The target was spermidine acetyltransferase from Pseudomonadota.

Target sequence: MIELRTITRDDWETCIDLKVARHQAHFVASNLYSLAQSRFLPGFRAVGIHHGGRMVGFALYGPDADDGHYWLYRLMIDRRYQGKGHGRAALQRIIASVRRTRRRSDRLMVAYAVDNDVARQLYRDAGFVEQGLAPWGETMACLMLPEPSHRSGTVAGAPGGRAAHGVPA

Starting antibody Fv, numbered sequentially along each chain: VH: EVQLVQSGAEVKKPGSSVKVSCKASGGSFSTHKISWVRQAPGQGLEWMGGIIPNGDFTNYAQKFQGRVTITADESTSTAYMELSSLRSEDTAVYYCARSAKGDLFSLLSWGQGTLVTVSS VL: NFMLTQPHSVSESPGKTVTISCTRSSGDDIGYFFYWYQQRPGSAPTTVIYRSSNPPSGVPDRFSGSIDSSSNSASLTISGLKTEDEADYYCQSSDQSTLYIVFGGGTKLTVL

Modelled complex:
């Protein structure tokens, strides 16, 4: 079962040791960089992706200061744990998290390199719809989120680029 | 679109200081990194340092540590670079550049440049 | 610390294809934080490749970027060369642990 857990002082070194495959490295920032960056992203969550008591991946998501929409900035699964459906399961947990904690945002945004076919398929399978190229040249995609029956999410501005993904194969 | 407008050209004497401004328009100011890059005549690009206004986080290239101070004013969406103890080798065009959000190393939008001439 | 090495100059005829290389001297594999900038004489640089392979809005699709992790190098490829492509081109990488930005020395492209 996939769980999302906030990165702590006790497991941040485990997190920064997680790596995607070599051929994927140009699609995703290191976790060290992402953890450092998260200190400057108000409202973002930096989370370990856990399966069977083991951290197998990392994600960074939250409300974007430019457009107020929720963005998934980072999603990676360590190369040793890819091909097992963990990325798909983590994405569903992230979507559920955003649906429960957002107040006024009606969407979750992602961007990925134009040649990242694995990311494209992952997001398409989850219901994201491509919306063309960002000003910085990556493909943008959007998942519309219906209003929760008892909770609301957070809202919206336009981003400068960020999302890169090490995605499970 | 983000636009970056820099202050005008300056002529300075050796030993003095210069402070160049970079006003940003469009998008959020506080969560993007503003970097400063200089280019001496006929030379390549050289990164000096940068600031993330949210949390006032700065870092400086080792070559300029102790001589450069980078600041930001969120109320005016303006970053500043001050270079002290000027020498003739500091004659250059000084650019500000703004990162894409979440990508602290990108220089996606560039200011027009500010020529600083250091001469006796 | 590392260095980025580019050829000092390249030249090619209009309509042809040119490739400009950039090699990182040491450190981690070339990866996510790799960029190319174009600078025409008298102008500020502009970004032509964002994070290895993505041309920003307004950049012609004849500009492409690629990474070769085995040689720790990147390439900027410009096909269908036009006289307006004559410029200086800089690669850039970064040290994710120090947050430093490093430029290559630049390559002057002449379109003959």
């Amino acid at each position: 079962m996939i769980e999302l857990r906030t990165i702590t002082r006790d497991d941040w070194e485990t997190c920064i040791d997680l790596k995607v495959a070599r051929h994927q490295a140009h699609f995703v920032a290191s976790n060290l960089y992402s953890l450092a960056q998260s200190r400057f992203l108000p409202g973002f969550r930096a989370v370990g992706i856990h399966h069977g008591g083991r951290m197998v991946g990392f994600a960074l998501y939250g409300p974007d200061a430019d457009d107020g929409h929720y963005w998934l900035y980072r999603l990676m699964i360590d190369r040793r744990y890819q091909g097992k459906g963990h990325g798909r399961a983590a994405l569903q947990r992230i979507i559920a998290s955003v649906r429960r904690t957002r107040r006024r945002s009606d969407r979750l945004m992602v961007a990925y390199a134009v040649d990242n076919d694995v990311a494209r398929q992952l997001y398409r399978d989850a219901g994201f719809v491509e919306q063309g190229l960002a000003p910085w040249g990556e493909t943008m995609a959007c998942l519309m989120l219906p209003e929760p029956s008892h909770r609301s999410g957070t809202v919206a501005g336009a981003p400068g680029g960020r999302a890169a993904h090490g995605v499970p194969a | 679109e983000v636009q970056l407008v820099q202050s005008g050209a300056e002529v300075k004497k050796p030993g003095s200081s210069v402070k160049v401004s970079c006003k940003a328009s469009g998008g959020s100011f506080s969560t993007h990194k503003i970097s400063w890059v200089r280019q001496a005549p006929g030379q390549g690009l050289e990164w000096m340092g940068g600031i993330i206004p949210n949390g006032d986080f700065t870092n400086y290239a080792q070559k300029f540590q102790g001589r450069v101070t980078i600041t930001a004013d969120e109320s005016t969406s303006t970053a500043y670079m001050e270079l002290s103890s000027l020498r003739s080798e500091d004659t250059a065009v000084y650019y500000c550049a703004r990162s894409a959000k979440g990508d602290l190393f990108s220089l996606l939008s560039w200011g027009q440049g500010t020529l600083v001439t250091v001469s006796s | 610390n590392f260095m980025l090495t580019q050829p000092h100059s390249v030249s090619e005829s209009p309509g042809k294809t040119v490739t400009i290389s950039c090699t990182r001297s040491s450190g981690d594999d070339i990866g996510y934080f790799f960029y190319w900038y174009q600078q025409r004489p008298g102008s500020a640089p502009t970004t032509v490749i964002y994070r290895s392979s993505n041309p920003p809005s307004g950049v012609p699709d004849r500009f492409s970027g690629s990474i070769d992790s085995s040689s720790n190098s990147a390439s900027l490829t410009i096909s269908g060369l036009k006289t307006e492509d004559e410029a200086d081109y800089y690669c850039q990488s970064s040290d994710q642990s120090t947050l430093y930005i490093v430029f290559g020395g630049g390559t002057k492209l002449t379109v003959l």

All structures and binding effects described here were computed from models of the complex, not measured.

Design 1 combined heavy-chain D103Y with light-chain Y32S. Asp103 had grazed target Tyr33 and Gln37, while Tyr32 had lain along target His26 to Ala29. Predicted affinity was essentially unchanged, and the starting Fv remained the working design. Tyr103 packed against target Ala29 and hydrogen-bonded to Arg74. Ser32 had no lasting partner, but light-chain Phe33 covered the vacated surface, so gains and losses may have cancelled.

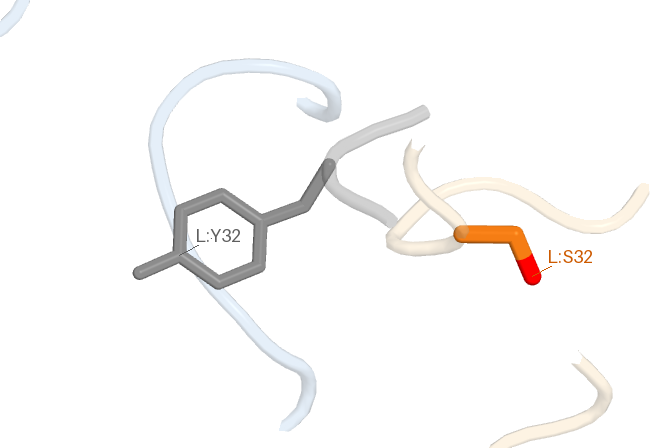
Light-chain Y32S, with the old binder laid onto the new pose, the old side chain gray and the new one orange; target residues, otherwise blue, are too distant to appear. The close-ups each come from a single predicted structure, whose polar contacts are dashed; some don't hold up in repeat predictions, and the text doesn't count them.

Design 2 carried heavy-chain S28A and L104G with light-chain G31A. Ser28 had contacted target Ala65 and Asp66, Leu104 had packed and hydrogen-bonded with target Tyr33, and Gly31 had skimmed target Ala25 and His26. The set was predicted to impair binding severely. The complex could not be modelled reliably, which left the new contacts unknown. Losing the leucine side chain and loosening CDR-H3 was one plausible cause, though no substitution was tested alone.

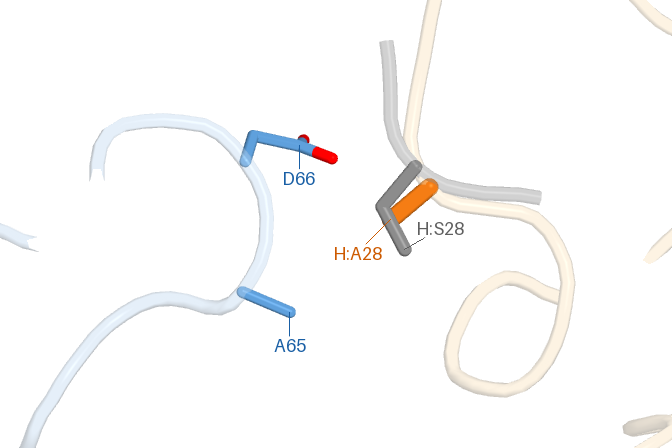
Heavy-chain S28A with target Ala65 and Asp66.

Design 3 was light-chain R51D. Arg51 had formed a salt bridge with target Glu138 while lying near the like-charged target Arg74. Predicted affinity decreased. Asp51 now sat close to Glu138, probably turning an attraction into a repulsion.

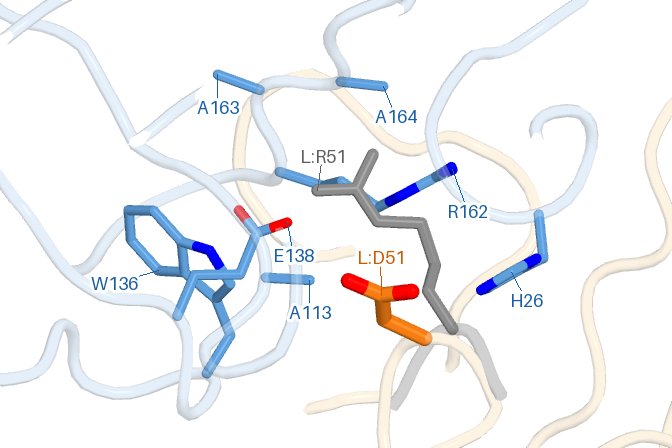
Light-chain R51D with nearby target residues, including Trp136 and Glu138.

Design 4 introduced light-chain L99R in CDR-L3, where the leucine had only brushed target Tyr33. It was inferior by the score. Arg99 found no consistent contact, suggesting that a charge was poorly suited to the edge of this aromatic patch.

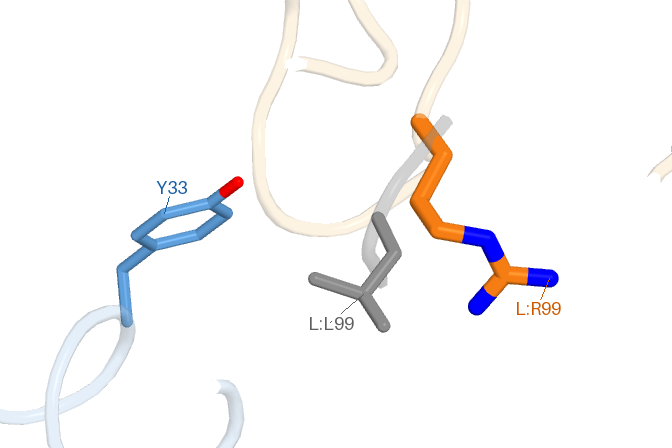
Light-chain L99R with target Tyr33.

Design 5 made the heavy-chain substitution N54Y in CDR-H2. Asn54 had hydrogen-bonded to the backbone of target Phe40. Predicted affinity was much higher, and this became the working design. Tyr54 rested against target Phe40 and Pro42, and heavy-chain Thr31 also reached Pro42. Covering these nonpolar rings with an aromatic side chain was apparently worth more than the hydrogen bond.

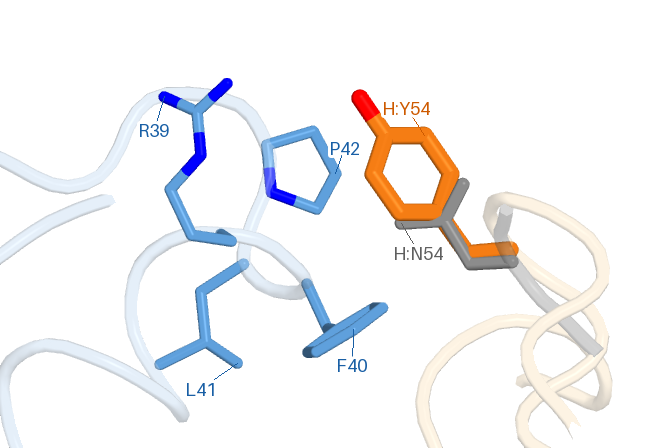
Heavy-chain N54Y with target Arg39, Phe40, Leu41 and Pro42.

Design 6 paired heavy-chain K101Y with light-chain Y50N. Lys101 had formed salt bridges with target Asp64, Asp66 and Asp67 and lain against Trp71, Tyr73 and Trp136. Tyr50, in the framework, had covered target Trp136 and Glu138. The pair was computed to be unfavorable. Tyr101 contacted target Leu41, Phe44, Asp64, Ala65 and Tyr73, while Asn50 kept only Trp136. Removing the positive charge from beside the acidic loop was a likely cost, but Y50N may have contributed.

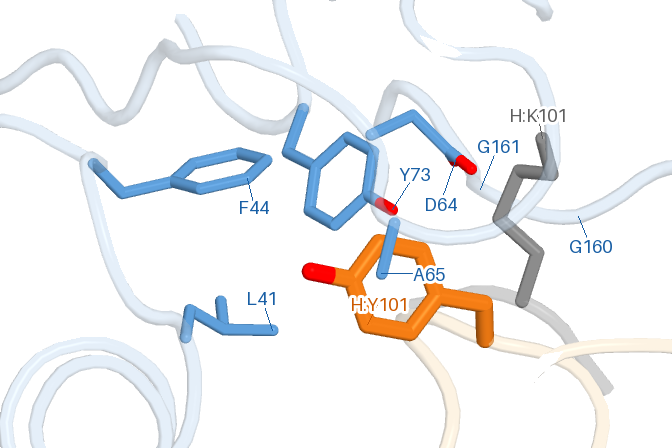
Heavy-chain K101Y with target residues including Leu41, Phe44, Asp64 and Tyr73.

Design 7 combined heavy-chain H32R and light-chain Y50D. His32 had hydrogen-bonded to target Asp66, and Tyr50 had contacted target Trp136 and Glu138. The result was comparable by the score, and neither substitution was kept. Arg32 formed a salt bridge with Asp66, while Asp50 stayed against Trp136 and paired with target Arg162. These charge pairs may have offset lost packing, although Arg162 lay in a glycine-rich tail that was probably mobile.

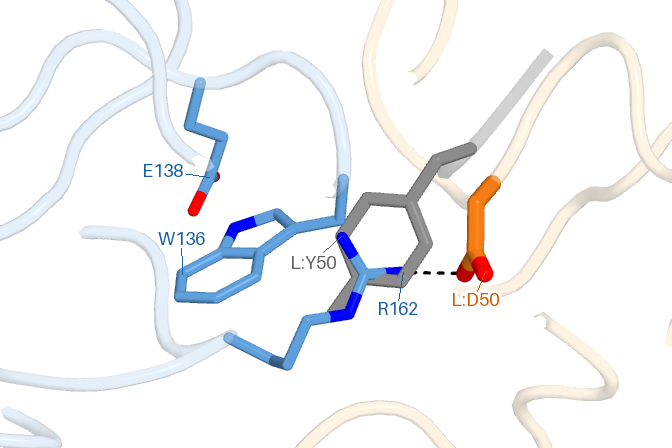
Light-chain Y50D with target Trp136, Glu138 and Arg162.

Design 8 carried light-chain P55R and L99F. Pro55 had lightly touched target Trp136 and Gly137, and Leu99 had no persistent contact in the working design. Predicted affinity increased, and both substitutions were carried forward. Arg55 remained peripheral, whereas Phe99 settled against target Tyr33 and Ala36. A larger nonpolar side chain plausibly filled space that leucine and arginine had not, though its effect was not separated from that of P55R.

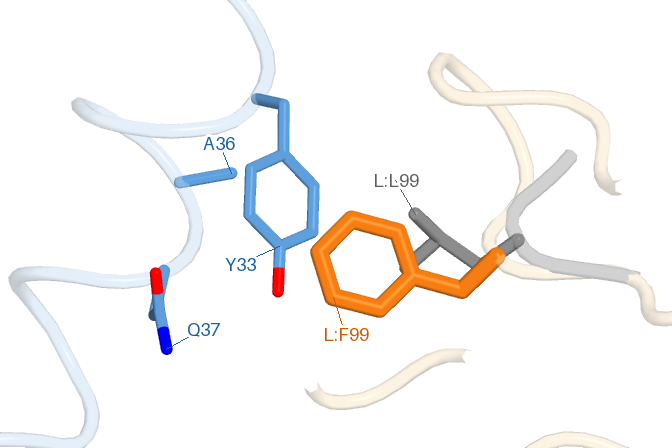
Light-chain L99F with target Tyr33, Ala36 and Gln37.

Design 9 made the light-chain substitutions Y50D, S52A and Q96N. Tyr50 had leaned on target Trp136, Ser52 had grazed target His26, and Gln96 had hydrogen-bonded to target Ser30. The set was computed to be roughly neutral and was not retained. Asp50 and Asn96 made only marginal contact, and Ala52 none that persisted. New packing by heavy-chain Ala100 and Leu108, against target Trp136 and Pro135 respectively, may have compensated.

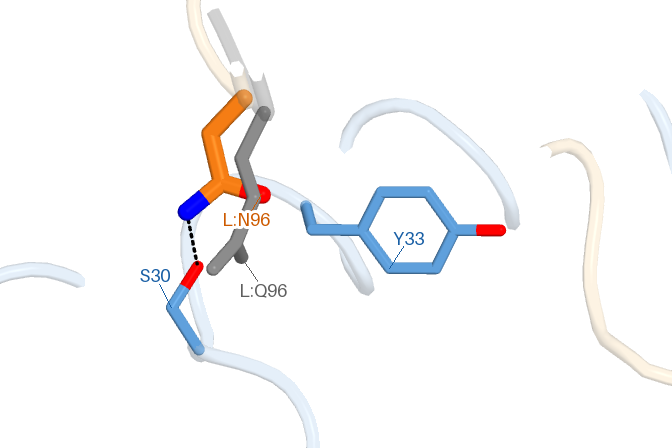
Light-chain Q96N with target Ser30 and Tyr33.

Design 10 was light-chain S97K, at a CDR-L3 serine with no regular partner on the target. Predicted affinity stayed about level, so the serine remained. Lys97 only just reached target Leu32, which presumably offered little to a charged side chain.

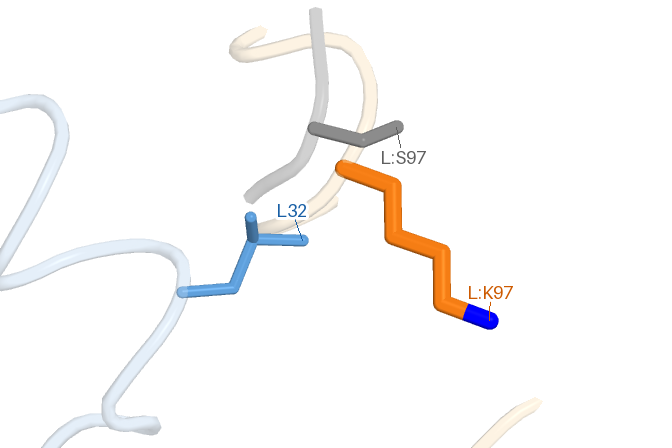
Light-chain S97K with target Leu32.

Design 11 combined heavy-chain G102K and F105L with light-chain I30G. The Gly102 backbone had hydrogen-bonded to target Gln37 and Arg74, Phe105 had rested on target Tyr33, and Ile30 had made no lasting contact. Together the substitutions were predicted to improve binding, and all three entered the working design. Lys102 kept the Arg74 bond, lay along target Tyr73, hydrogen-bonded to the Ala111 backbone and formed a salt bridge with Glu138. Leu105 still packed against target Tyr33, and Gly30 skimmed target Ala25. The lysine's contacts offered the readiest explanation, but no design isolated them.

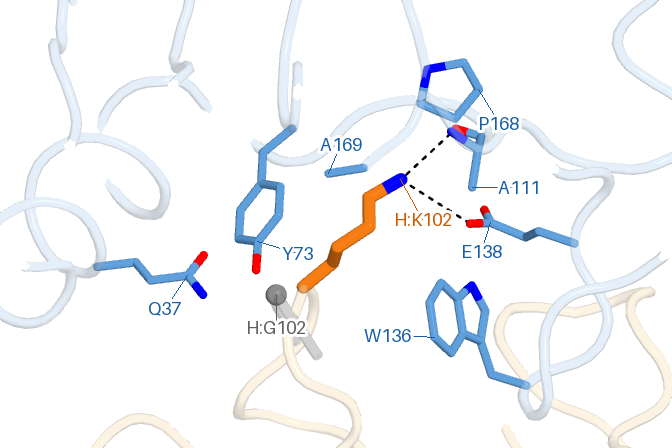
Heavy-chain G102K with target residues including Tyr73, Ala111 and Glu138.

Design 12 introduced heavy-chain G27H, T31E and L105V. Gly27 had brushed target Asp66, while Thr31 and Leu105 had packed against target Pro42 and Tyr33 respectively. Predicted affinity was lower. His27 reached Asp66 and Glu31 stayed on Pro42, but Val105 scarcely met Tyr33, and the contacts of heavy-chain Lys101 shifted. Valine may have been too short for a site that leucine and phenylalanine both reached, though the other substitutions could also have been responsible.

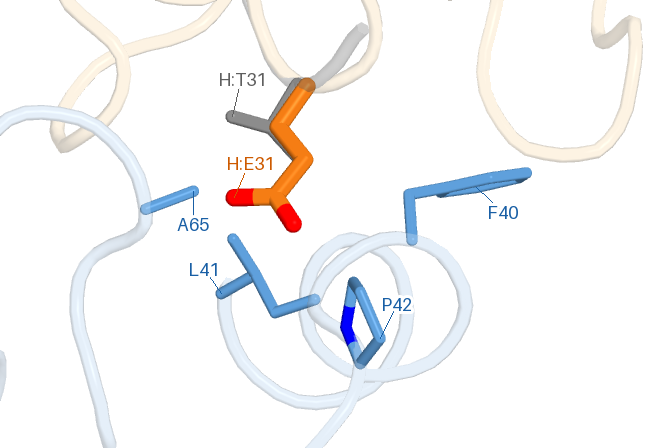
Heavy-chain T31E with target Phe40, Leu41, Pro42 and Ala65.

Design 13 was heavy-chain L104I. Leu104 had contacted target Gln37 and hydrogen-bonded through its backbone to target Tyr33. The substitution was predicted to have little effect on binding and was not adopted. Ile104 kept both interactions and added packing against Tyr33, while heavy-chain Lys101 lost its hydrogen bond to Gln37. Either aliphatic isomer seemed to fit.

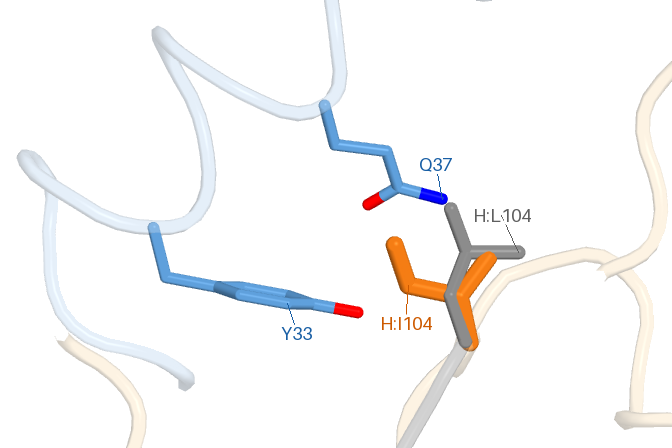
Heavy-chain L104I with target Tyr33 and Gln37.

Design 14 tested light-chain S57M, where the serine had shared a backbone-to-backbone hydrogen bond with target Pro135. It was about equal to the working design by the score, and Ser57 stayed. Met57 preserved the bond and added packing against Pro135. The position probably contributed mainly through its backbone.

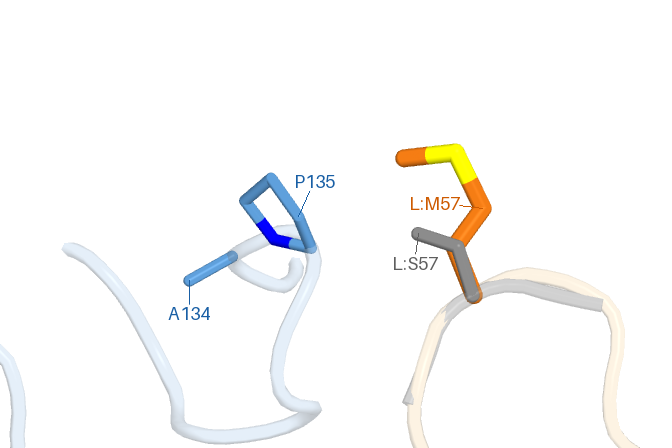
Light-chain S57M with target Ala134 and Pro135.

Design 11 was the best overall, with a confidently modelled interface and far higher predicted affinity than the starting Fv. It carried heavy-chain N54Y, G102K and F105L and light-chain I30G, P55R and L99F.

Final sequence: VH: EVQLVQSGAEVKKPGSSVKVSCKASGGSFSTHKISWVRQAPGQGLEWMGGIIPYGDFTNYAQKFQGRVTITADESTSTAYMELSSLRSEDTAVYYCARSAKKDLLSLLSWGQGTLVTVSS VL: NFMLTQPHSVSESPGKTVTISCTRSSGDDGGYFFYWYQQRPGSAPTTVIYRSSNRPSGVPDRFSGSIDSSSNSASLTISGLKTEDEADYYCQSSDQSTFYIVFGGGTKLTVL

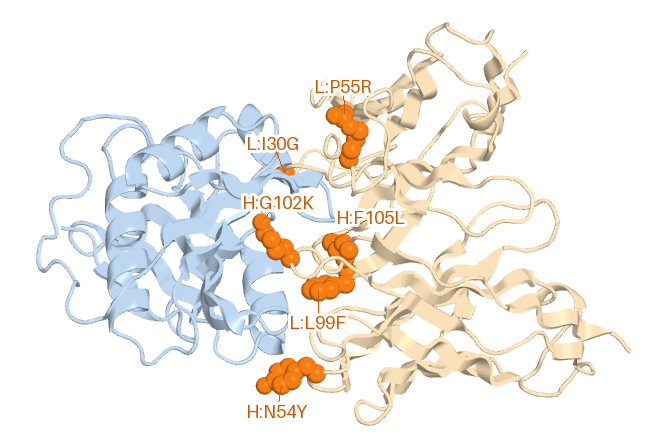
The final complex, with the target pale blue, the binder pale orange and side chains that differ from the start as orange spheres.

For this target, the predictions most clearly favored an aromatic side chain at heavy-chain 54, joining heavy-chain Ile52 and Phe57 around target Phe40 and extending to Pro42. Less directly, since the evidence came from combined substitutions, they favored lysines at heavy-chain 101 and 102, the first facing target Asp64 and Asp67 and the second Glu138. Around target Tyr33 they preferred nonpolar bulk: phenylalanine at light-chain 99, leucine or isoleucine at heavy-chain 104, and at least the reach of leucine at heavy-chain 105. Light-chain 57 and 97 tolerated the larger side chains tried. The predictions argued against an acid at light-chain 51 or arginine at light-chain 99 and, more tentatively, against removing the charge at heavy-chain 101 or trimming heavy-chain 104 to glycine or 105 to valine.